# Designing a minibinder against a YokE-like PH domain

The target is a YokE-like PH domain-containing protein from Steroidobacteraceae.

Target sequence: MSDWPHSVIQAAVLQYIRSHLKQSDWSFTQLGVVHDALARVIQLNPGELCVVSCFIDGQRWYVMTTTRVFGIYRGTRFEFSPLHVRKCIWGDFKQEGRVQIEVAEVQLIGGDKVTLAYEAGFASIAPIYYERFWHTRYPTLPRD

Starting binder: STERERAIAALARRLSEAELSRLLRALARAIDSVGYGSPVNRDLFDAFIIVVIRYDEVQARSQ

The predicted pose of the binder on its target:
Amino acid sequence: MSDWPHSVIQAAVLQYIRSHLKQSDWSFTQLGVVHDALARVIQLNPGELCVVSCFIDGQRWYVMTTTRVFGIYRGTRFEFSPLHVRKCIWGDFKQEGRVQIEVAEVQLIGGDKVTLAYEAGFASIAPIYYERFWHTRYPTLPRD
Amino acid sequence: STERERAIAALARRLSEAELSRLLRALARAIDSVGYGSPVNRDLFDAFIIVVIRYDEVQARSQ
């Protein structure tokens, strides 16, 4: 869908996320790199670049790249294109310091749903604005 | 839109790193203020991307 190289897409999405940051010293979430805990066990496709990664534990992690979102939630592996996201329900992402981890429901075009865990609080800006970049820039996919 | 894209690229080439940074923040705010699904948002994101390309070039030179 994009005519831009992966490096341009990565830079643009990262800049969009960074324009909303208040702080970036986060516990589980990293920008622009595959989380160290995942680097040995995942492989990106040729040319594919990481934008956001989050490693909570071996049963709760995701990687958001220039082409896809993939990860594990409680034993269930998921993978989807950000172009195929109809809507995300983020829950109470601000959590006001009580709970570090929230769960999102990703509703895909075609009716499928994906559950993923993410770091709440200020760190939630990363996955939320990743999805918002794709959803706003590419607001419509062909209807079912 | 190709003529608009060229004009934006030409403008961005005349800006300092600090001006580019301020422009990127302004464009991000403009994108956020426009309603979801608006055709204007596509144009704003295209402009944002073009300015990011120039900003990255300027930052690479400073290394």
């Amino acid at each position: 869908m994009s005519d831009w190289p992966h490096s341009v897409i990565q830079a643009a999405v990262l800049q969009y996320i960074r324009s909303h940051l208040k702080q970036s010293d986060w516990s589980f979430t990293q920008l622009g790199v595959v989380h160290d805990a995942l680097a040995r066990v995942i492989q990106l496709n040729p040319g594919e670049l990481c934008v956001v990664s989050c490693f909570i534990d071996g049963q709760r992690w995701y990687v958001m790249t220039t082409t896809r979102v993939f990860g594990i939630y409680r034993g269930t592996r998921f993978e989807f294109s950000p172009l195929h996201v109809r809507k995300c329900i983020w829950g109470d992402f601000k959590q006001e310091g009580r709970v570090q981890i929230e769960v999102a429901e990703v509703q895909l075009i075609g009716g499928d749903k994906v559950t993923l865990a993410y770091e709440a609080g200020f760190a939630s800006i990363a996955p939320i604005y990743y999805e918002r970049f794709w959803h706003t820039r590419y607001p419509t996919l062909p209807r079912d | 839109s190709t003529e608009r894209e060229r004009a934006i690229a030409a403008l961005a080439r005349r800006l300092s790193e600090a001006e580019l940074s301020r422009l990127l923040r302004a464009l991000a705010r403009a994108i956020d203020s426009v309603g979801y699904g608006s055709p204007v948002n596509r144009d704003l994101f295209d402009a944002f991307i073009i300015v990011v390309i120039r900003y990255d070039e300027v930052q690479a030179r400073s290394q």

Every structure and every change in binding described here is a computed prediction, not a measurement.

## Helix 3 and the loop before it

Step 1. It seems that Arg42 to Tyr, Ile53 to Trp and Tyr55 to Glu, when placed in the starting binder, are very unfavorable to predicted binding. In helix 3, Ile53 rests on the target's Trp4 and Val8, Tyr55 lies against its Gln15, and Arg42 sits near its like-charged Arg137. The variant has no reliable placement on the target. Tryptophan may be too large at 53, but the substitutions cannot be judged separately. The starting binder remains the baseline, the best design so far.

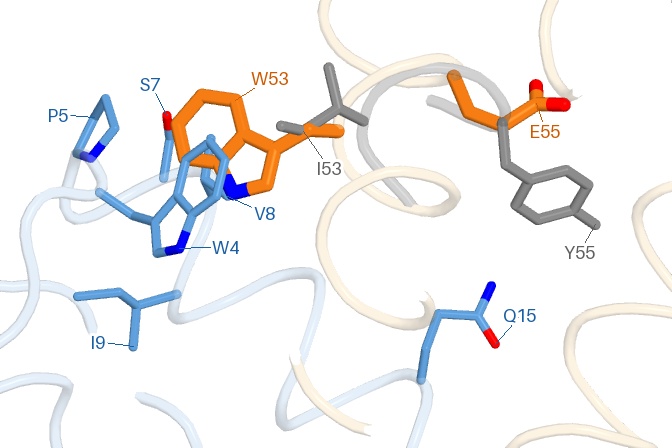
Ile53 to Trp and Tyr55 to Glu are overlaid on the earlier pose, with old side chains gray, new ones orange, and target residues, including Trp4, Val8 and Gln15, blue. In every panel, a dashed line is a polar contact in that particular model; a bond that most other predictions lack is treated as absent in the text.

Step 2. Introducing Tyr36 to Glu into the binder keeps its predicted affinity about the same. The loop tyrosine lies against the target's His135 and hydrogen-bonds to it, whereas glutamate only grazes target Arg143. Binder Ile31 meanwhile gains contact with target Tyr16, so the tyrosine's contacts may be either dispensable or compensated. The baseline keeps Tyr36.

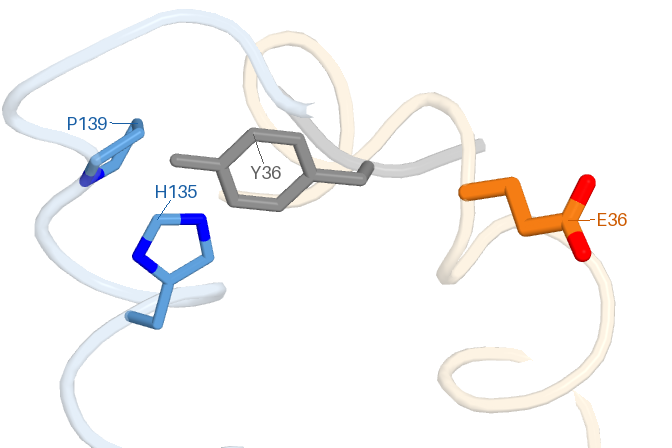
Tyr36 to Glu is shown beside target His135 and Pro139.

## The target surface from Trp4 to Gln15

Step 3. According to the structural model, combining Ser21 to Asp, Arg29 to His, Ile49 to Val and Gln59 to Arg increases binding. In helix 2, previously uninvolved positions now just reach the target: Asp21 brushes its Gln15, and His29 its Ser19 and His20. In helix 3, the smaller Val49 keeps the contact with target Trp4, and position 59 still has no steady partner. Binder Ile31 gains target Thr136, while binder Phe45 loses both that residue and target Tyr16. These shifts do not clearly explain the gain. All four substitutions enter the baseline.

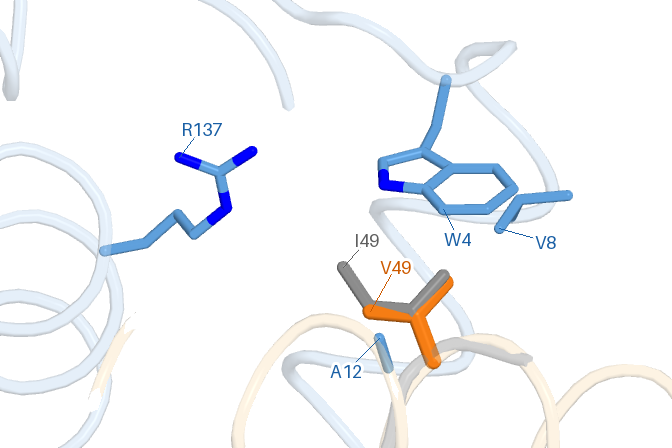
Ile49 to Val is shown with target Trp4, Val8, Ala12 and Arg137.

Step 4. It seems that Ile53 to Tyr, when placed in the baseline, is very unfavorable to modelled binding. Isoleucine fits against the target's Trp4 and Val8, but with tyrosine no convincing complex emerges. This substitution stands alone, so the loss belongs to it. The likely reason is that this nonpolar patch has little room for an aromatic ring, which also fits step 1. Ile53 stays.

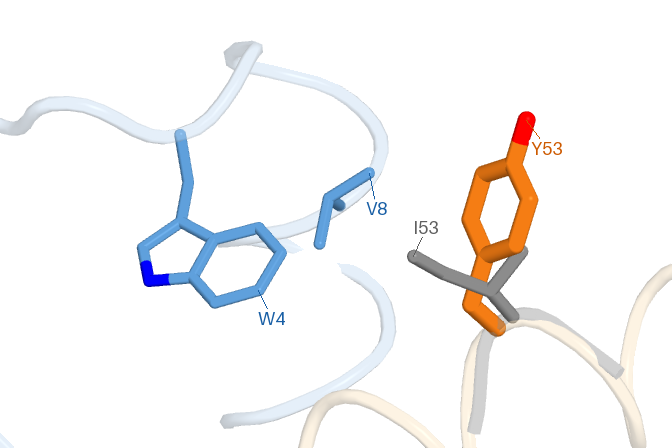
Ile53 to Tyr is shown against target Trp4 and Val8.

Step 5. Introducing Leu24 to Ser into the binder greatly raises its predicted affinity. This helix 2 leucine leans on the target's Gln15, and serine forms a hydrogen bond with it instead. Binder Asp21 now bonds to Gln15 too, while binder Arg25 bonds to the backbone of target Arg18 and lies against target Ser19. A backbone hydrogen bond between binder Asp32 and target Arg132 is lost.

A glutamine amide can both donate and accept hydrogen bonds, and a leucine side chain offers it no partner. A small hydroxyl side chain probably suits it better, and may also let neighboring residues approach. Ser24 joins the baseline.

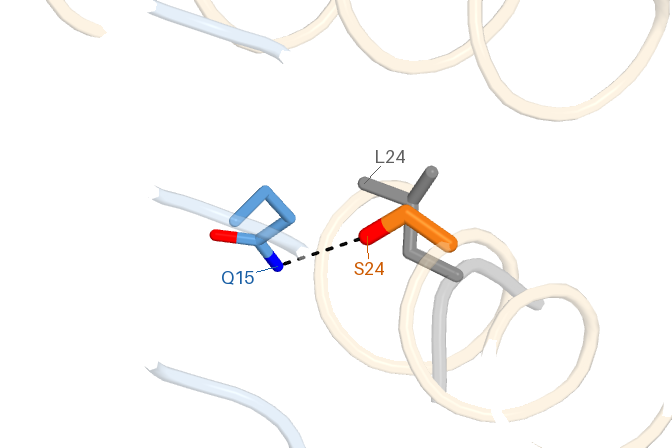
Leu24 to Ser is shown next to target Gln15.

Step 6. According to the structural model, combining Asp21 to Gly, Ala28 to Thr and Val49 to Met sharply decreases binding. In the baseline, Asp21 bonds to target Gln15, Ala28 sits against target Tyr16, and Val49 meets target Trp4. The variant cannot be placed with confidence. Glycine removes a hydrogen-bonding group and tends to weaken helices, while the other substitutions add bulk at existing contacts. Any of these could be responsible, and none is kept.

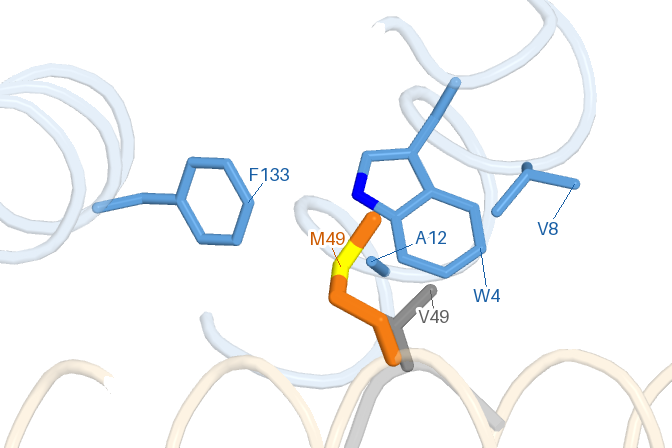
Val49 to Met is shown among target Trp4, Val8, Ala12 and Phe133.

## Helix 3 and the target's Arg137

Step 7. It seems that Gly37 to His, Phe45 to Asp, Asp46 to Asn and Tyr55 to Glu are together very unfavorable to predicted binding. Binder Phe45 normally covers the target's Phe133, Thr136 and Arg137, and binder Asp46 forms a salt bridge with that arginine. Gly37 skims target Pro139, and Tyr55 meets target Gln15. No dependable binding arrangement remains, plausibly because a charge replaces the aromatic ring while the salt bridge loses its acid. The baseline is unchanged.

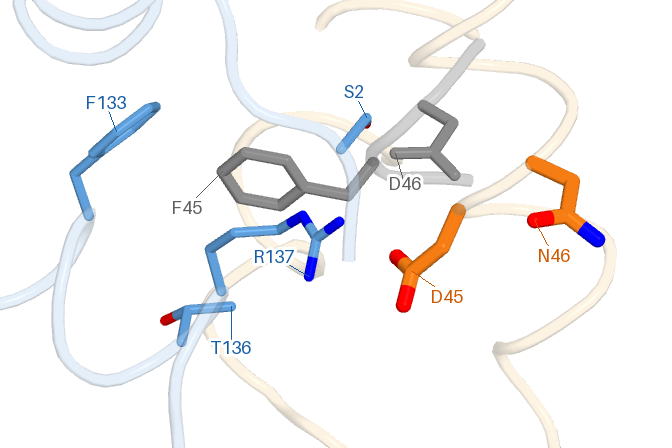
Phe45 to Asp and Asp46 to Asn are overlaid on the earlier pose near target Phe133, Thr136 and Arg137.

Step 8. Introducing Arg42 to Gln, Ile53 to Ala, Arg54 to Val and Tyr55 to Leu raises the binder's predicted affinity. Gln42 hydrogen-bonds to target Arg137, where arginine had put one positive charge beside another. Ala53 still touches target Trp4 and Val8, Leu55 has only a light contact with target Gln15, and position 54 remains without a steady partner.

Helix 1 also joins the interface: binder Arg4 forms a salt bridge with target Asp3, and binder Arg4 and Ile8 settle against target Trp4. Binder Arg59 is no longer near the like-charged target Arg18, though binder His29 loses target His20. Less repulsion and fuller coverage of Trp4 may both contribute. All four substitutions are carried forward.

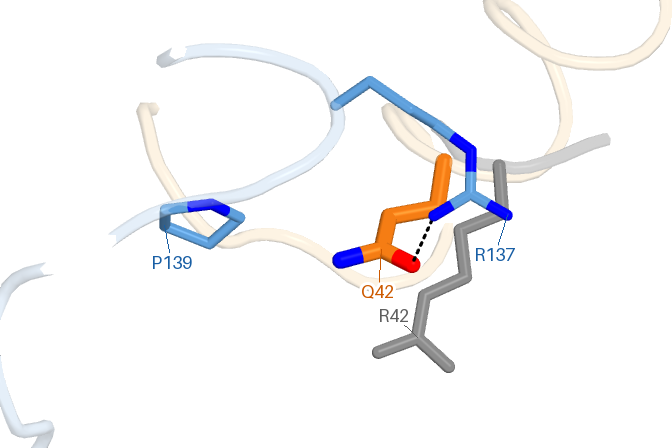
Arg42 to Gln is shown with target Arg137 and Pro139.

## Around the target's Tyr16

Step 9. According to the structural model, combining Arg4 to Trp, Asp32 to Trp, Phe48 to Met and Val52 to Thr greatly decreases binding. Asp32, in helix 2, hydrogen-bonds to the target's Tyr16 and His20 and pairs with its Arg132, a network tryptophan is unlikely to reproduce. Binder Arg4 supplies the charge opposite target Asp3, while binder Phe48 and Val52 together cover target Ala11, Ala12, Gln15 and Tyr16. With all of these altered, the binder finds no clear position, and the cause cannot be narrowed down. The baseline stands.

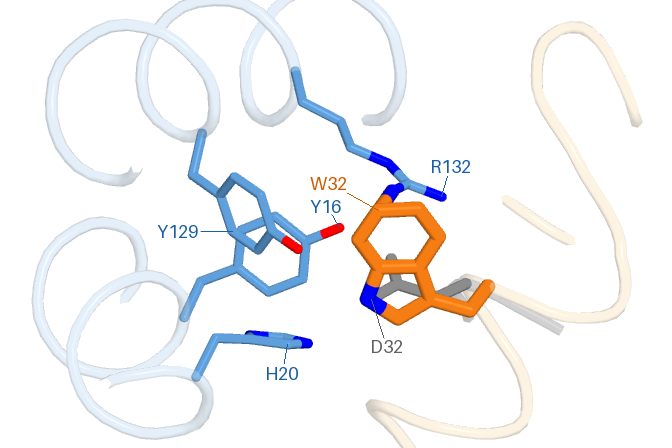
Asp32 to Trp is shown among target Tyr16, His20, Tyr129 and Arg132.

Step 10. It seems that Asp32 to His, Tyr36 to Trp and Phe45 to Ile, when placed in the baseline, are very unfavorable to computed binding. Histidine lacks the negative charge that suits target Arg132, tryptophan enlarges the residue at target His135, and isoleucine replaces the flat ring against target Phe133. The resulting complex is too uncertain to show which matters most, and the set is dropped.

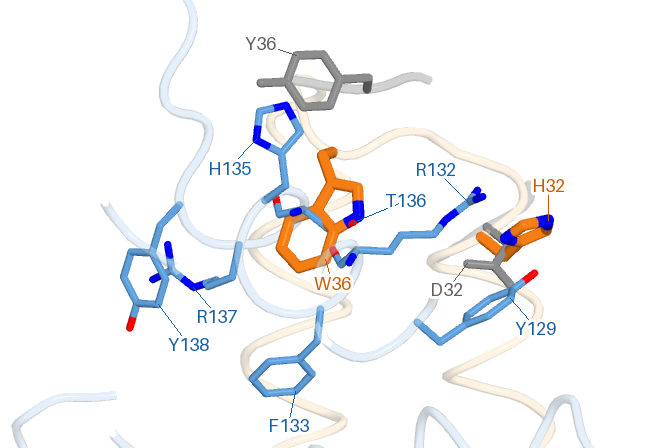
Tyr36 to Trp and Asp32 to His are overlaid on the earlier pose near target Arg132, His135 and Thr136.

Step 11. Introducing Ala28 to Asn, Tyr36 to Leu and Phe48 to Leu steeply lowers the binder's predicted affinity. Ala28 and Phe48 both touch target Tyr16, from helices 2 and 3 respectively, and Tyr36 bonds to target His135. Enlarging the alanine while shrinking the phenylalanine may spoil the fit around Tyr16, although there is no trustworthy structure to confirm it. None of the three is retained.

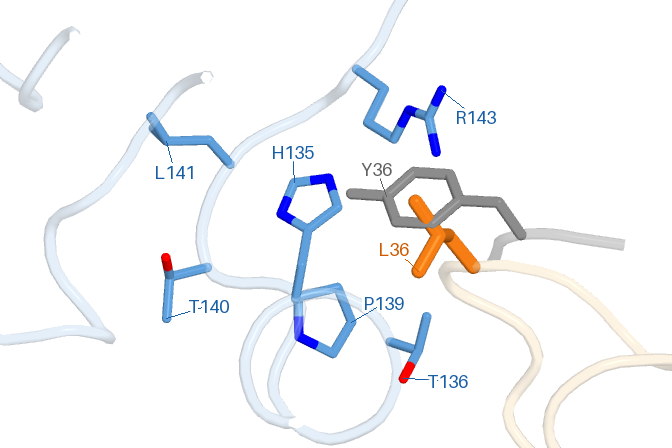
Tyr36 to Leu is shown near target His135, Thr136 and Pro139.

Step 12. According to the structural model, combining Asp32 to His, Ala53 to Ile and Leu55 to Tyr strongly decreases binding. The variant has no well-defined docking position. Ile53, by target Trp4 and Val8, and Tyr55, by target Gln15, restore residues that earlier baselines accommodated. Suspicion therefore falls on losing Asp32 and its bonds to target Tyr16, His20 and Arg132, though that substitution is not isolated. The baseline stays.

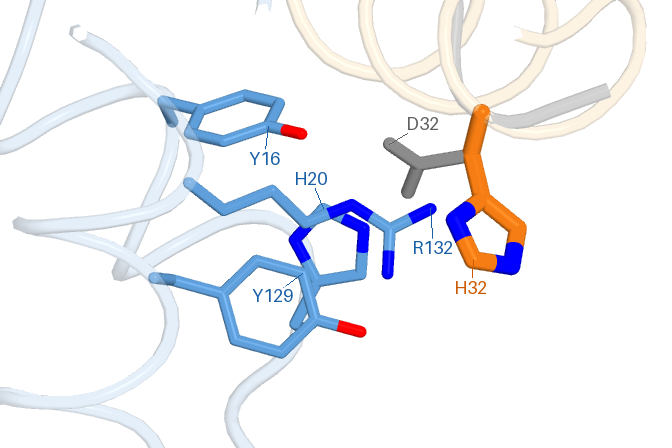
Asp32 to His is overlaid on the earlier pose with target Tyr16, His20, Tyr129 and Arg132.

Step 13. It seems that Ala28 to Leu, Tyr36 to Thr, Phe45 to Asp and Val49 to Gln are together very unfavorable to predicted binding. No credible complex forms, so only the old contacts guide interpretation. Leucine may crowd target Tyr16, and threonine may fall short of target His135. Aspartate and glutamine put polar groups where Phe45 meets target Phe133 and Val49 meets target Met1 and Trp4. Burying such groups without partners is generally costly. The set is discarded.

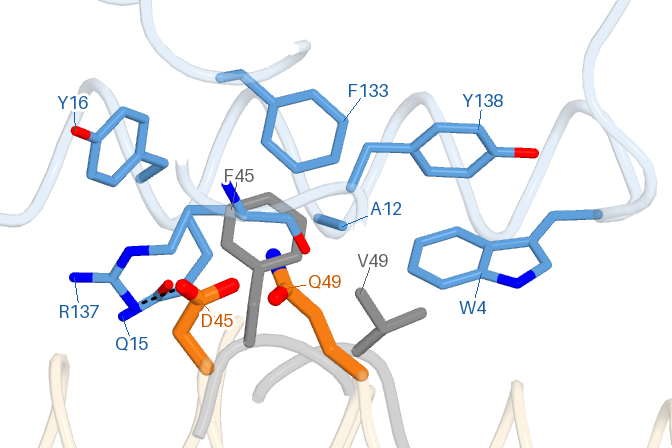
Val49 to Gln and Phe45 to Asp are shown with target Trp4, Phe133 and Arg137.

## The loop facing the target's His135

Step 14. Introducing Ser33 to Glu, Gly35 to Glu and Tyr36 to Leu raises the binder's predicted affinity. Leu36 gives up the hydrogen bond to target His135 but spreads its contact across target His135, Thr136 and Pro139. Positions 33 and 35 have no lasting target contact before or after. Binder His29 regains target His20, and binder Gln42 bonds to the backbone of target Thr136, while binder Ser24 loses some close contact with target Gln15.

Broader nonpolar contact is a plausible explanation, though the glutamates may help indirectly. The result also suggests that the loss in step 11 comes from position 28 or 48. All three substitutions enter the baseline.

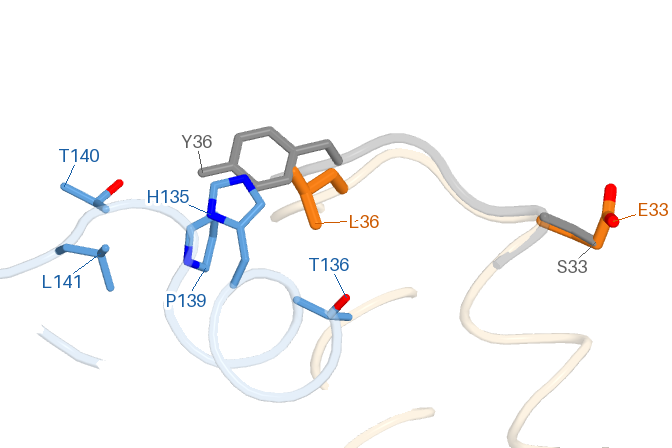
Tyr36 to Leu and Ser33 to Glu are shown with target His135, Thr136 and Pro139.

Step 15. According to the structural model, combining Ile31 to Thr, Leu36 to Gln and Ala53 to Glu greatly decreases binding. Gln36 hydrogen-bonds to target His135 and Thr136 but leaves target Pro139, and position 31 trades a faint contact with target Thr136 for one with target Tyr16. Glu53 keeps target Val8 but loses target Trp4. Binder Arg4 and Ile8 also leave Trp4, and the salt bridge to target Asp3 disappears. A charge at 53 may disrupt this nonpolar cluster, and the new hydrogen bonds evidently do not offset the losses. The baseline holds.

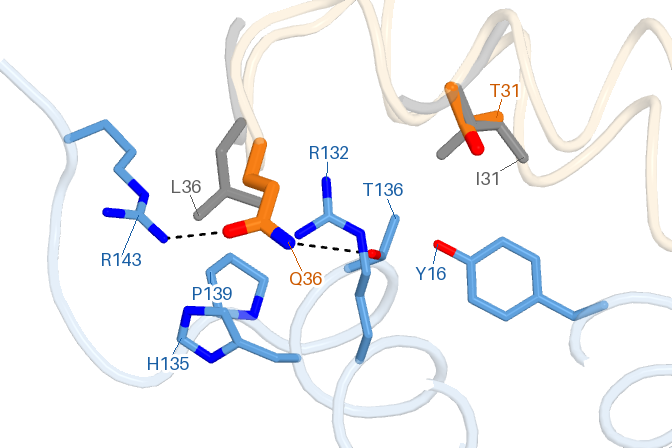
Leu36 to Gln and Ile31 to Thr are shown with target Tyr16, His135, Thr136 and Pro139.

## The target helix from Ala11 to Ser19

Step 16. It seems that Arg25 to Gln, Phe45 to Thr, Phe48 to Thr and Val52 to Phe are together very unfavorable to modelled binding. The threonines remove the rings lying against target Phe133 and Tyr16, and phenylalanine adds bulk where Val52 fits against target Ala11 and Ala12. The arginine reaching target Arg18 and Ser19 also goes. The binder's position becomes uncertain, plausibly because the surfaces no longer match in shape. Nothing is carried forward.

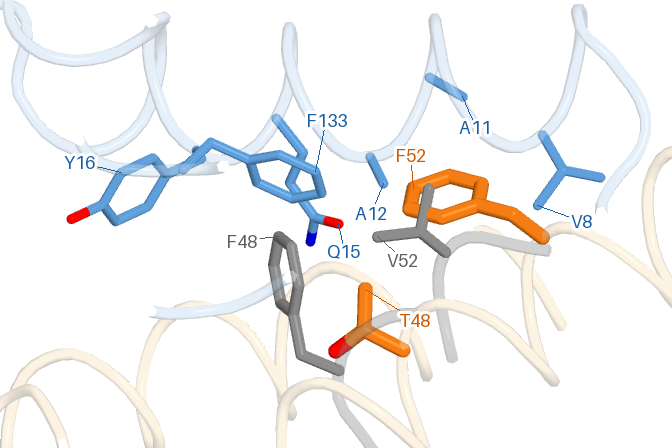
Val52 to Phe and Phe48 to Thr are shown against target Ala11, Ala12, Gln15 and Tyr16.

Step 17. Introducing Arg25 to Val into the binder leaves its predicted affinity about the same. Valine loses the hydrogen bond to the backbone of target Arg18 but still touches target Ser19, and binder Ser24 regains close contact with target Gln15. That hydrogen bond appears dispensable, which points toward helix 3 as the source of the loss in step 16. The baseline keeps Arg25.

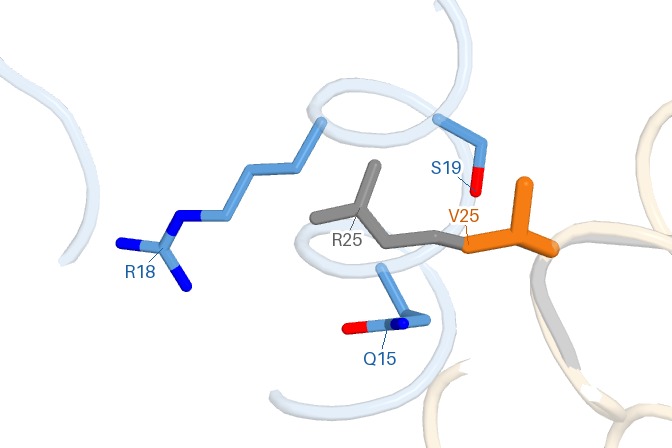
Arg25 to Val is shown beside target Gln15, Arg18 and Ser19.

## The whole interface

The best design is the baseline from step 14, carrying the substitutions of steps 3, 5, 8 and 14. Its interface is confidently modelled, and it is predicted to bind far better than the starting binder.

Final binder: STERERAIAALARRLSEAELDRLSRALAHAIDEVELGSPVNQDLFDAFVIVVAVLDEVRARSQ

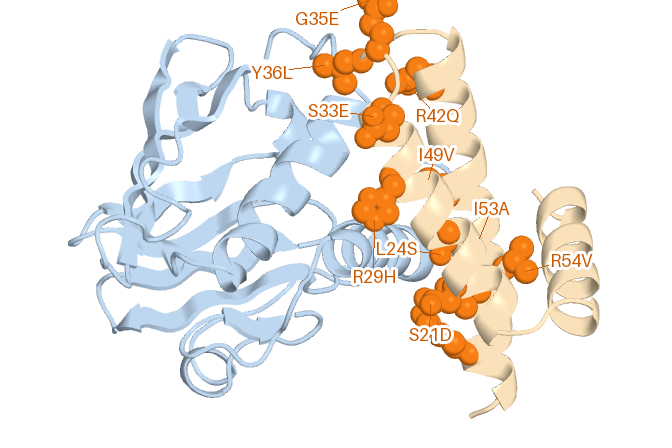
The final complex is shown with the target pale blue, the binder pale orange, and side chains that differ from the start as orange spheres.

The predictions favor a nonpolar face on helix 3, with Phe45 against target Phe133, Thr136 and Arg137, and Phe48 and Val52 along target Ala11, Ala12, Gln15 and Tyr16. They favor compact nonpolar residues where the fit looks close: Ala28 at target Tyr16, and Val49 and Ala53 at target Trp4, which binder Arg4 and Ile8 also cover. Leucine suits loop position 36, although that position and position 25 tolerate some change.

Around this face, the predictions favor matched polar partners: Asp32 for target Tyr16, His20 and Arg132, neutral Gln42 and acidic Asp46 for target Arg137, and a small hydrogen-bonding residue at 24, alongside Asp21, for target Gln15.

They disfavor aromatic or charged residues at 53, larger residues at 28, a positive charge at 42, and the loss of Asp32, Phe45 or Phe48. The preferences for serine at 24 and against tyrosine at 53 rest on single substitutions and are the firmest, while the others are inferred from contacts and grouped changes.